The target is an antitoxin from an unclassified Caudoviricetes virus.

Target sequence: MTNIKAVDYLSQVRTVGEFEKVVSLVIARKNVIKSMFLMGYNMKEEIQELREQIHIVNNWIIDRLESGAYSGNDLVLDSLRENRTHLINSSKEMREWE

Starting antibody Fv, with its heavy chain (HC) and light chain (LC) each numbered sequentially: VH: QVQLVQSGAEVKKPGSSVKVSCKASGGSISKLSISWVRQAPGQGLEWMGWIIRLLRETNYAQKFQGRVIITADESSNTAYMELNSLKSEDTAVYYCAKQERISDTSNPIYSAYALDIWGQGTMVTVSS VL: DIVLTQTPLSLPVSLGDQASISCRSSQSLLLKYLGNGLHWYLQKPGQSPKLLIYKASNRFSGVPDRFSGSGSGTDFTLKISRVEAEDLGVYFCSQGYDIIVLTFGAGTKLELK

Folding the sequences together gives this model.
């Protein structure tokens, strides 16, 4: 299982579409883990890995915003902020899993 | 080096509001992330919320939701925390602090949140 | 939510003693690539808190080497090899991995016997 590798490619992301794919993979993994958790599987390690992926993507978003590389590019800035909102919502949902 | 200087002590009546200021120097408030933390006499630290200008985000601890408003004014390089409907239990020292991502490696994506620079604190006393 | 439990709540010492303070987390703070997301702050009497140790074991800038942090996962320890008067105050642990909230332990007061 190499889901963490997708997140490790963040330094090579050059477009909004490539970044959105990384976030989509994190959310897809969350949905798989939720499904297995509801079926009664022990997902403790997978939940920790997911928390790490969320934190790494969050750090990447803030690092890109701090860099100033996208100053004046509202499309990219809005995408970064919107995808942080997706991470927040995922984290809130996961808190309900215990 | 960033420094955070807070407004002076305040005495308030129950039911009123207080607005504490936190002026930044050595860095722009527009690029800083600021948390507010309070400490009642003899008690521990209680996180109230943050403002992260780069994210256009304000977030509040559930306990303070609906009573706290955190803002920033870029022209004065100052963050503000307003607490409404004050009660005697709100008597505390209120701190602003710079929220930073801290890494033990050269890669900043492997960082954790911490509060590395703190204002001097503002005593707010709520008494009838 | 992550709950941080500090023990003891009060630690009386004599100057020159070794001191040891514990922080236990309700959830593991160890992540594969990020390591441990536990920090220690010191609040000296009448002062603001200051960051002391980050990511369990790393001393922040200007922190003397008599302070050391250890532990991993759910159990963390701060040690002071030889307590000096300037080390007195309240020690707080905190976690830095929640992207929504910050949390602190209740604190451990290091005070003279």
């Amino acid at each position: 299982m190499t889901n963490i590798k997708a997140v490790d490619y963040l330094s090579q992301v050059r477009t909004v579409g490539e970044f959105e794919k990384v976030v989509s993979l994190v959310i897809a993994r969350k949905n798989v883990i939720k499904s297995m958790f509801l079926m009664g599987y022990n997902m403790k390690e997978e939940i920790q890995e997911l928390r790490e992926q969320i934190h790494i993507v969050n750090n990447w978003i803030i690092d890109r915003l701090e860099s100033g590389a996208y100053s004046g590019n509202d499309l990219v800035l809005d995408s970064l902020r919107e995808n942080r909102t997706h991470l927040i919502n995922s984290s809130k949902e996961m808190r309900e899993w215990e | 080096q960033v420094q955070l200087v807070q407004s002076g002590a305040e005495v308030k009546k129950p039911g009123s509001s207080v607005k504490v200021s936190c002026k930044a120097s050595g860095g722009s408030i527009s690029k800083l992330s600021i948390s507010w933390v309070r400490q009642a006499p003899g008690q521990g630290l209680e996180w109230m919320g943050w403002i992260i200008r780069l994210l256009r985000e304000t977030n509040y601890a559930q306990k303070f939701q609906g009573r706290v408003i955190i803002t920033a004014d870029e022209s004065s390089n100052t963050a503000y925390m307003e607490l409404n409907s004050l009660k005697s239990e709100d008597t505390a020292v209120y701190y602003c602090a710079k929220q930073e991502r801290i890494s033990d490696t050269s890669n900043p994506i492997y960082s954790a949140y911490a509060l590395d620079i703190w204002g001097q604190g503002t005593m707010v006393t709520v008494s009838s | 939510d992550i709950v941080l439990t500090q023990t003891p709540l009060s630690l009386p010492v004599s100057l020159g003693d070794q001191a040891s303070i514990s922080c236990r987390s309700s959830q593991s703070l160890l992540l594969k690539y990020l390591g441990n997301g536990l920090h220690w702050y010191l609040q000296k009497p009448g002062q603001s808190p200051k960051l002391l140790i980050y990511k369990a074991s790393n001393r922040f800038s200007g922190v003397p080497d008599r302070f050391s942090g250890s532990g991993s996962g759910t159990d963390f320890t701060l040690k002071i090899s030889r307590v000096e008067a300037e080390d007195l105050g309240v020690y707080f642990c905190s976690q830095g991995y929640d992207i929504i909230v910050l949390t602190f332990g209740a604190g451990t007061k290091l005070e003279l016997k």

All structures and binding outcomes here are computed predictions, not measurements.

What is the expected binding outcome of HC Glu57Asp/LC Val101Arg?

Prediction: Probably improved binding, and this design becomes the baseline. The shorter HC Asp57 keeps the salt bridge to target Arg84 and now packs against it too. LC Arg101 reaches target Arg95, where valine made no steady contact, although their charges are alike. Closer packing at either site could explain the gain.

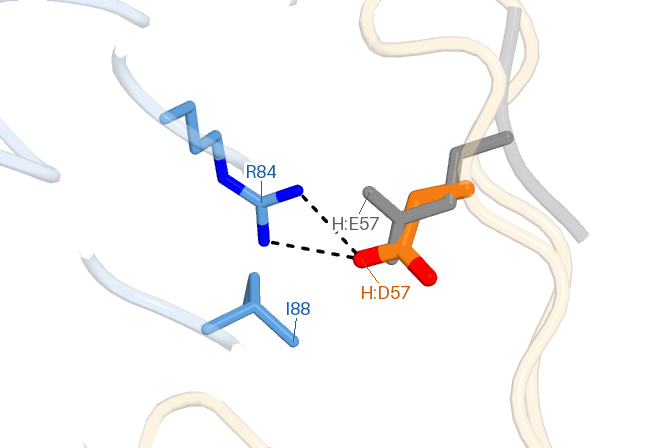
HC Glu57Asp is shown near target Arg84 and Ile88, with the old side chain gray, the new one orange and the target's residues blue. These views use one predicted model apiece and draw its polar contacts as dashes; the discussion ignores those that don't recur across predictions.

Should HC Ser111Asp/LC Tyr97His go into the affinity-maturation round?

Prediction: No; it seems to undermine binding severely. HC Ser111 makes backbone hydrogen bonds to target His55 and Asn59, while aspartate keeps only the Asn59 bond. LC His97 retains its backbone bond to target His55 but loses tyrosine's packing there. Both replacements loosen the hold on that histidine, which may be the cost.

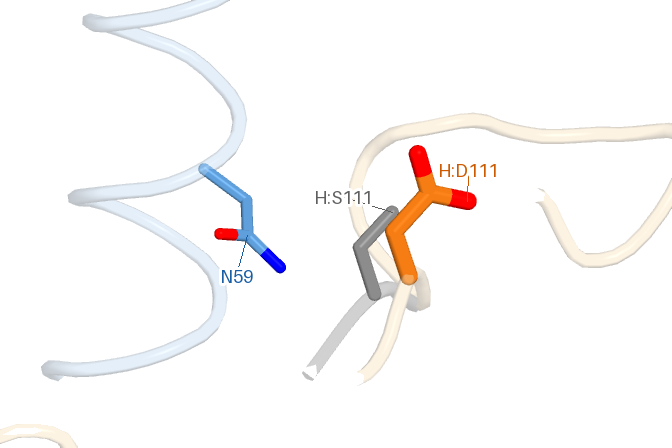
HC Ser111Asp is shown beside target Asn59.

Will HC Ile109Gly/LC Tyr33Lys let the binder engage the target more strongly?

Prediction: No, about as strongly, so the baseline stays. Glycine gives up HC Ile109's packing on target Ile56 and Trp60 but keeps the backbone bond to Asn59. LC Lys33 trades packing on target Val7 and Ile56 for a salt bridge to Asp8. The new charge pairing may offset the lost hydrophobic contact.

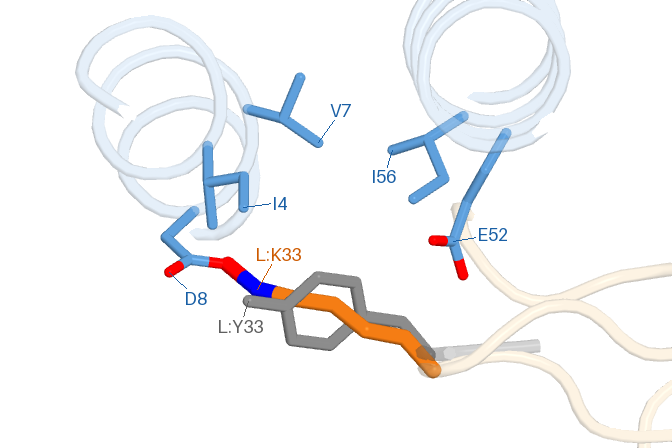
LC Tyr33Lys is shown with target Val7, Asp8, Glu52 and Ile56.

What does HC Arg56Lys/LC Leu34Phe do to the interaction with the target?

Prediction: It loosens the interaction greatly. HC Lys56 preserves arginine's salt bridge to target Asp78 and its packing on Arg81. LC Phe34 reaches target Asn59 but loses leucine's backbone bond and packing at Glu52, and HC Tyr113 loses its hydrogen bond to target Asn58. The bulkier ring may displace the neighboring loops.

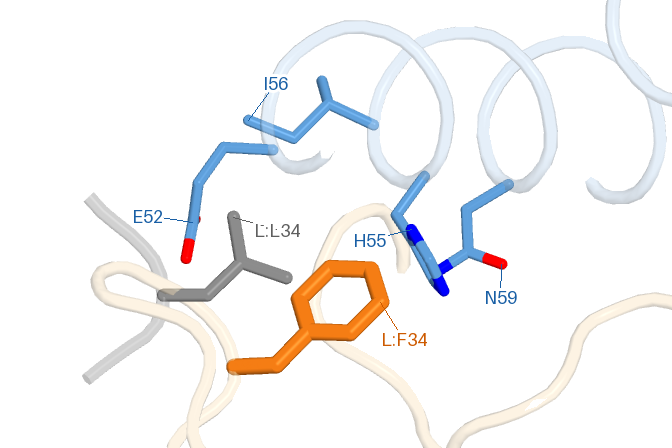
LC Leu34Phe is shown among target Glu52, His55, Ile56 and Asn59.

How does LC Leu34Gly/LC Ile100Phe rate as a modification to binding?

Prediction: Very harmful, most likely. In the baseline, LC Leu34 rests on target Glu52, His55 and Ile56, and LC Ile100 on target Ile88, Ser91 and Lys92. The variant has no reliable modelled placement, so removing one side chain and enlarging the other can only be suspected of spoiling the fit.

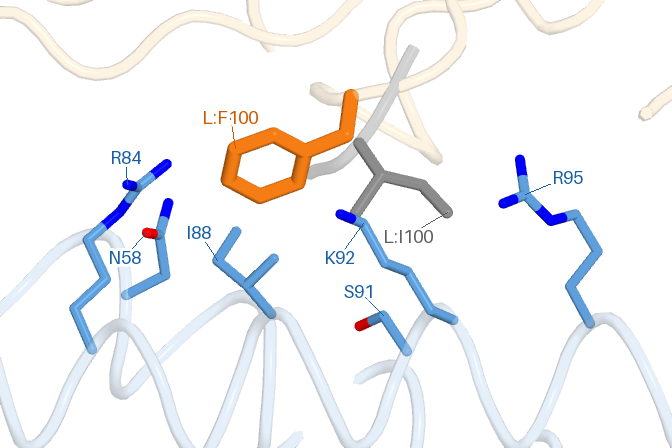
LC Ile100Phe is laid onto the baseline's pose, near target Ile88, Ser91, Lys92 and Arg95.

What binding outcome is expected from HC Arg101Phe/HC Ser111Gln?

Prediction: Probably much diminished binding. HC Arg101 packs on target Ile62 and forms a salt bridge with Glu66, which phenylalanine cannot do. Glutamine needs more room than serine beside target His55 and Asn59. The modelled complex is too uncertain to show which change matters.

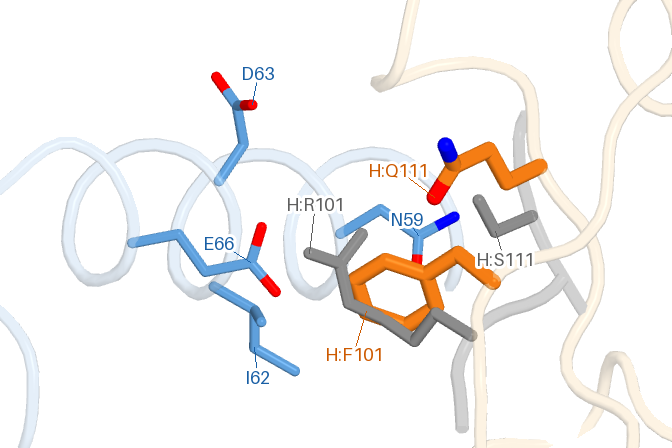
HC Arg101Phe/HC Ser111Gln is shown with target Asn59, Ile62, Asp63 and Glu66.

Does HC Arg56Lys/LC Ile99His belong in the affinity-maturation round?

Prediction: No; it seems to weaken binding sharply. LC Ile99 nestles among target Ile54, His55, Asn58, Leu87, Ile88 and Ser91, whereas histidine packs only on Ile88. A flat, polar ring plausibly suits this largely hydrophobic patch poorly. HC Lys56 also misses the salt bridge to target Asp78 this time.

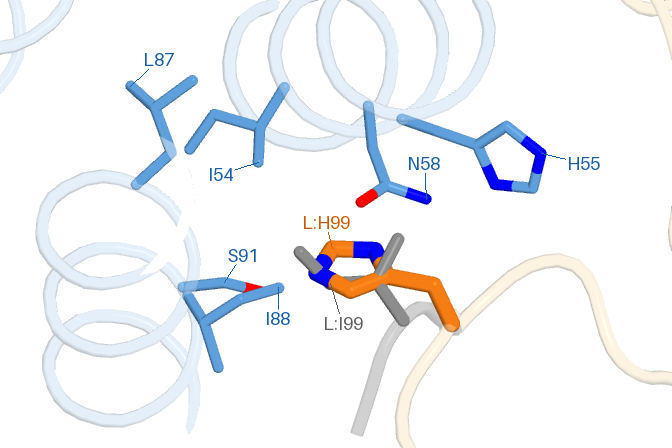
LC Ile99His is shown with target Ile54, His55, Asn58, Leu87, Ile88 and Ser91.

Will HC Leu54Tyr/HC Ser111Arg strengthen the binder's hold?

Prediction: No, it holds less strongly. HC Tyr54 stays on target Leu65 but loses leucine's packing on Glu66 and its backbone bond to Arg81. Nearby, HC Arg56 parts from target Asp78. HC Arg111 preserves serine's backbone bonds, so the visible damage lies mainly in the loop carrying the tyrosine, though either replacement could contribute.

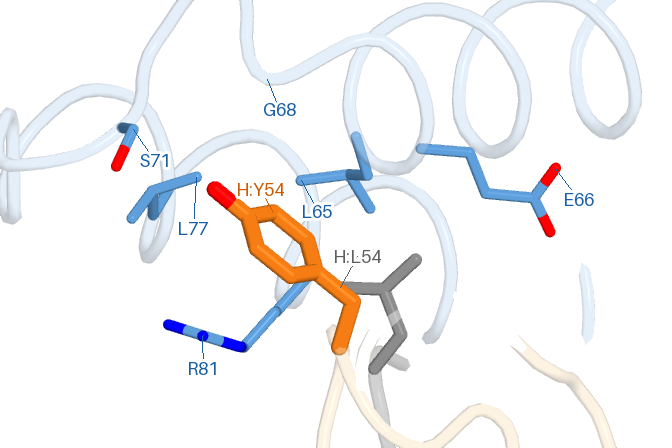
HC Leu54Tyr is shown near target Leu65, Glu66 and Arg81.

How does HC Leu54Phe/HC Leu55Gly affect the interaction?

Prediction: It loosens it greatly. HC Phe54 leaves target Leu65 and Arg81 to lie on Glu66 and Gly68, while glycine loses HC Leu55's packing on target Ile62 and Arg84. HC Arg56 also lets go of target Asp78 and Arg81. The paired leucines may be what seats this loop.

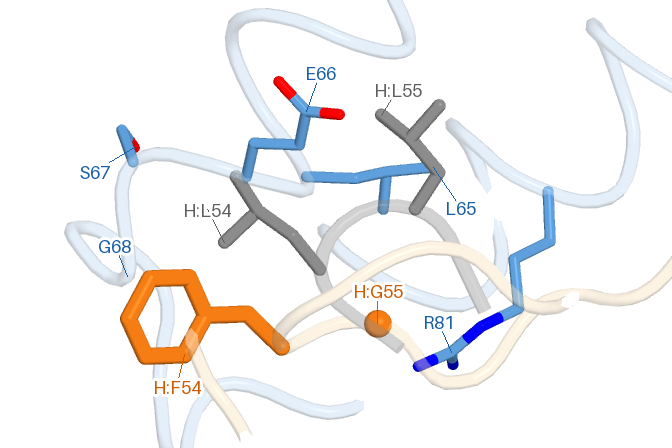
HC Leu54Phe/HC Leu55Gly is shown near target Leu65, Glu66, Gly68 and Arg81, with the old binder laid onto the new pose.

How should HC Ile109Phe/LC Leu31Ser be rated for binding?

Prediction: Harmful, most likely. HC Phe109 keeps contact with target Asn59 and Trp60 but loses Ile56, and the small LC Ser31 touches target Glu52 without leucine's packing on Gln48. Since the design with glycine at HC 109 held up without that Ile56 contact, ring bulk or the loss at LC 31 seems a likelier cause.

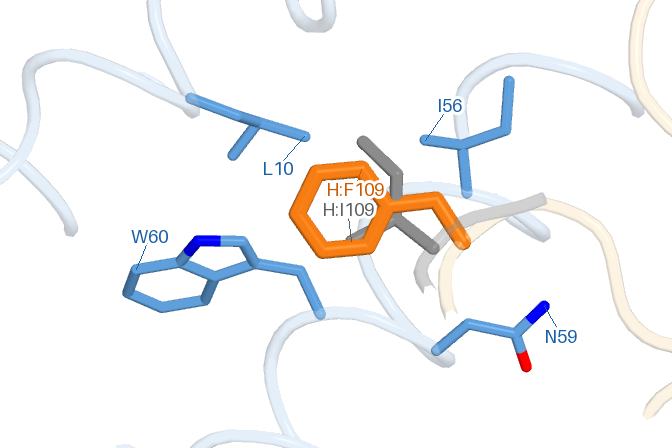
HC Ile109Phe is shown with target Ile56, Asn59 and Trp60.

What is the expected effect on binding of HC Arg56Trp/LC Arg101Gly?

Prediction: Probably diminished binding. Neither new residue touches the target steadily. Tryptophan forfeits HC Arg56's contacts with target Asp78 and Arg81, and glycine forfeits LC Arg101's packing on target Arg95. Arginine's long side chain may offer useful packing even beside a like charge.

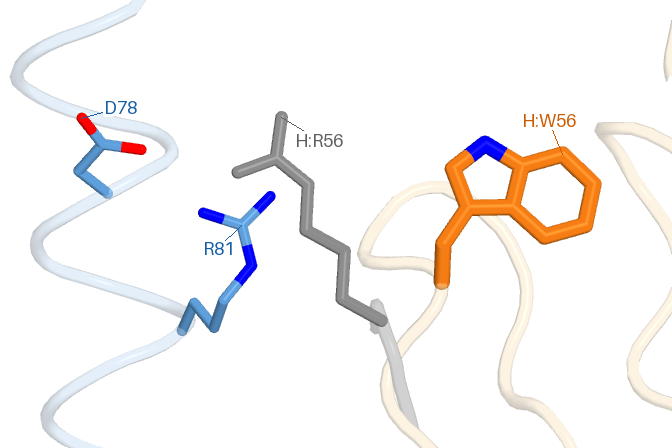
HC Arg56Trp is shown near target Asp78 and Arg81.

Should HC Arg56Thr/HC Pro108Asn go forward into affinity maturation?

Prediction: No; it seems to undermine binding badly. The short, neutral HC Thr56 loses the salt bridge to target Asp78 and only grazes Arg81. HC 108 just brushes target Asn59 and Asp63 with either residue, but removing proline might relax the loop's shape, an effect these contacts cannot reveal.

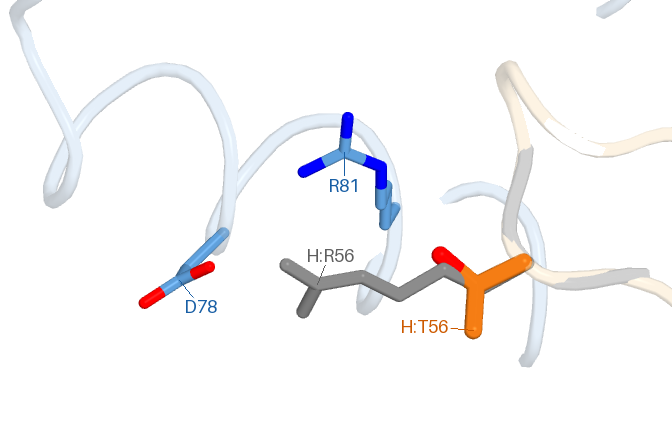
HC Arg56Thr is shown beside target Asp78 and Arg81.

Will LC Leu31Ile/LC Ile99Leu make the binder engage more strongly?

Prediction: No, less strongly. LC Ile31 keeps target Glu52 but exchanges Gln48 for His55. LC Leu99 keeps target His55, Asn58 and Ile88 while losing Ile54, Leu87 and Ser91. Leucine and isoleucine are isomers, so the result suggests that branching matters as well as hydrophobicity.

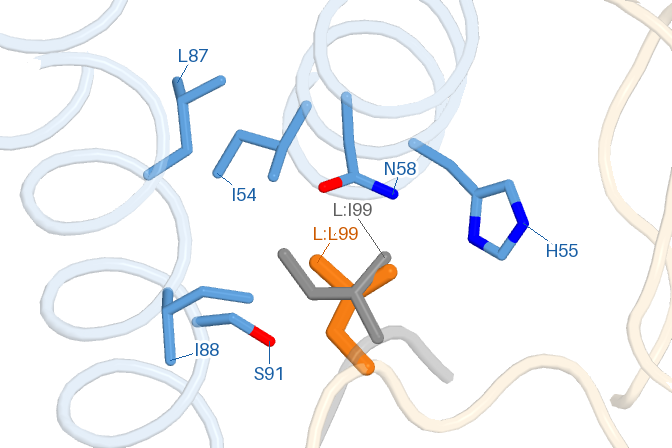
LC Ile99Leu is shown among target Ile54, His55, Asn58, Leu87, Ile88 and Ser91.

What does HC Lys31Arg/LC Leu31Phe do to the interaction?

Prediction: It tightens the interaction, and this design becomes the baseline. HC Arg31 hydrogen-bonds to the backbone of target Glu66, where lysine had no lasting contact. LC Phe31 packs on target Gln48 and Glu52 as leucine did, perhaps with a broader face. Either replacement could account for the gain.

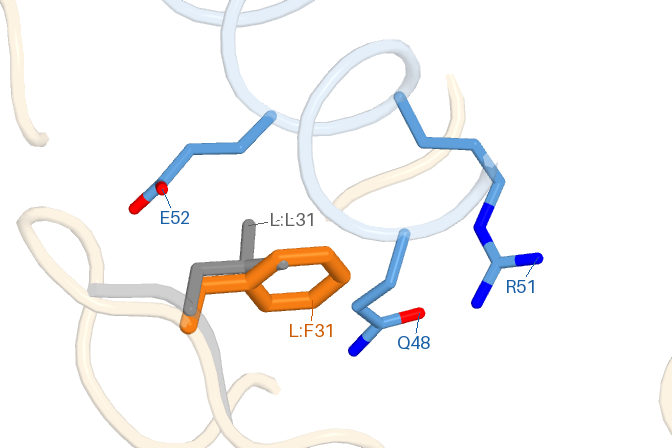
LC Leu31Phe is shown with target Gln48, Arg51 and Glu52.

How does HC Arg56Gln/HC Ser111Asn rate as a change to binding?

Prediction: Harmful, most likely. The uncharged HC Gln56 loses arginine's hold on target Asp78 and Arg81. HC Asn111, like aspartate before it, keeps the backbone bond to target Asn59 but drops the one to His55. Serine's small size may help its loop sit close to the helix.

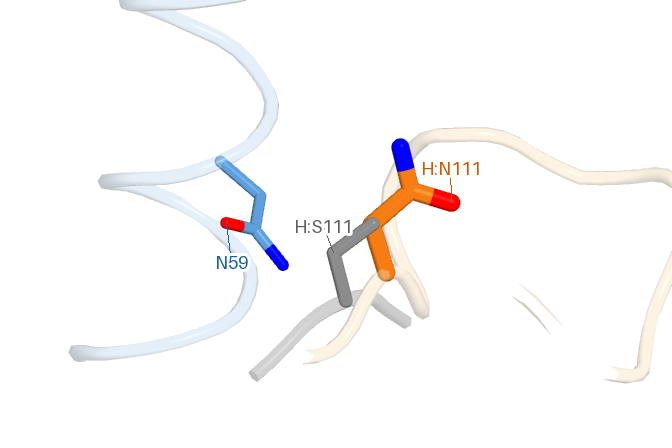
HC Ser111Asn is shown next to target Asn59.

What binding outcome should be expected of HC Arg101Asn/LC Ile100Ser?

Prediction: Probably unchanged binding, so the baseline stays. HC Asn101 loses the packing on target Ile62 and the salt bridge to Glu66. LC Ser100 gives up target Ile88 and Ser91 but stays on Lys92 and hydrogen-bonds to Arg95. Other new contacts, including a hydrogen bond from HC Asn59 to target Lys92, may compensate.

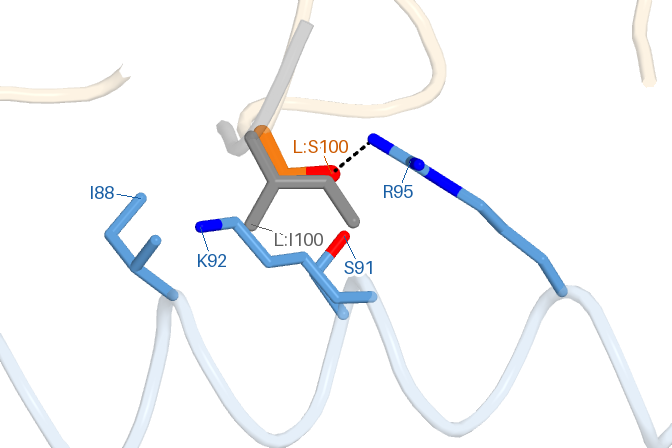
LC Ile100Ser is shown with target Ile88, Ser91, Lys92 and Arg95.

Should LC Leu30Tyr/LC Ile100Leu go into the affinity-maturation round?

Prediction: Optional; binding seems unaffected, and the baseline is kept. LC 30 bonds to target Gln48 through the backbone, which tyrosine does just as leucine did. LC Leu100 reproduces isoleucine's packing on target Ile88, Ser91, Lys92 and Arg95, suggesting a forgiving site.

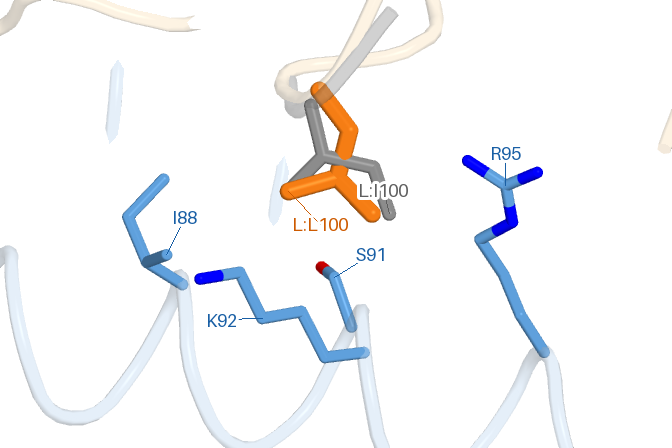
LC Ile100Leu is shown beside target Ile88, Ser91, Lys92 and Arg95.

Will LC Phe31Glu/LC Ile99Thr let the binder grip the target more strongly?

Prediction: No, far less strongly. Glutamate brings a negative charge to where LC Phe31 packed on target Gln48 and Glu52. Threonine puts a smaller, polar side chain where LC Ile99 met target Ile54, Leu87 and Ile88. Repulsion and lost packing are plausible causes, but no dependable bound arrangement emerges to confirm them.

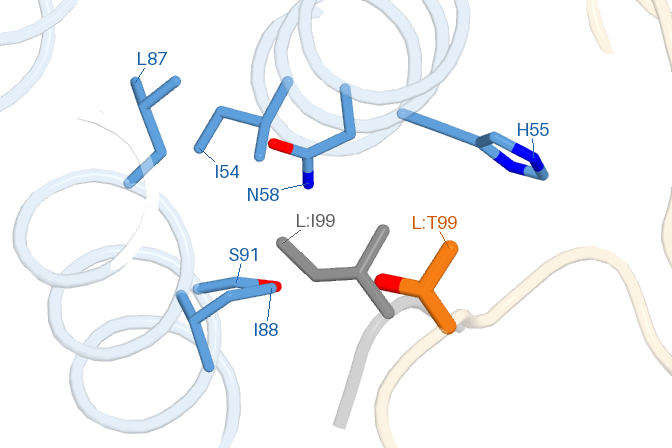
LC Ile99Thr is shown with target Ile54, His55, Asn58, Leu87, Ile88 and Ser91.

The best design overall carries HC Lys31Arg/HC Glu57Asp/LC Leu31Phe/LC Val101Arg. It is predicted to bind better than the starting antibody, with moderate confidence in the modelled interface.

Final sequence: VH: QVQLVQSGAEVKKPGSSVKVSCKASGGSISRLSISWVRQAPGQGLEWMGWIIRLLRDTNYAQKFQGRVIITADESSNTAYMELNSLKSEDTAVYYCAKQERISDTSNPIYSAYALDIWGQGTMVTVSS VL: DIVLTQTPLSLPVSLGDQASISCRSSQSLLFKYLGNGLHWYLQKPGQSPKLLIYKASNRFSGVPDRFSGSGSGTDFTLKISRVEAEDLGVYFCSQGYDIIRLTFGAGTKLELK

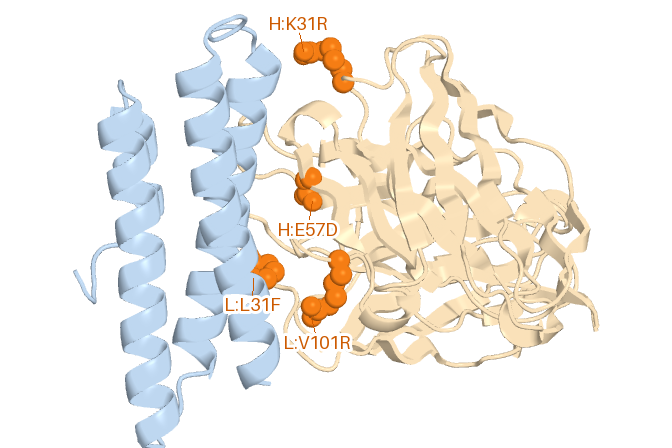
The whole final complex is shown with the target pale blue, the binder pale orange and the side chains that differ from the start as orange spheres.

What does this target want from a binder? Because the replacements came in pairs, preferences at single positions are inferences. The predictions favor close packing along the target helix bearing Glu52, His55 and Asn59, with leucine at LC 34, tyrosine at LC 97 and a small serine at HC 111. They favor isoleucine at LC 99, against target Ile54, Leu87 and Ile88, and phenylalanine at LC 31, over target Gln48 and Glu52.

Toward target Ile62 and Leu65, they favor leucines at HC 54 and 55, followed by arginine at HC 56 for target Asp78 and aspartate at HC 57 for target Arg84. Arginines at HC 31 and LC 101 add contacts with target Glu66 and Arg95. LC 30, 33 and 100 and HC 101 and 109 appear to allow some variation.

The predictions argue against new aromatic rings at HC 54, 101 or 109 and LC 34 or 100, against glycine at HC 55 or LC 34, and against polar side chains at LC 31 or 99. Every design that replaces HC Arg56, HC Ser111 or LC Ile99 is predicted to bind less well, even when the replacement looks conservative.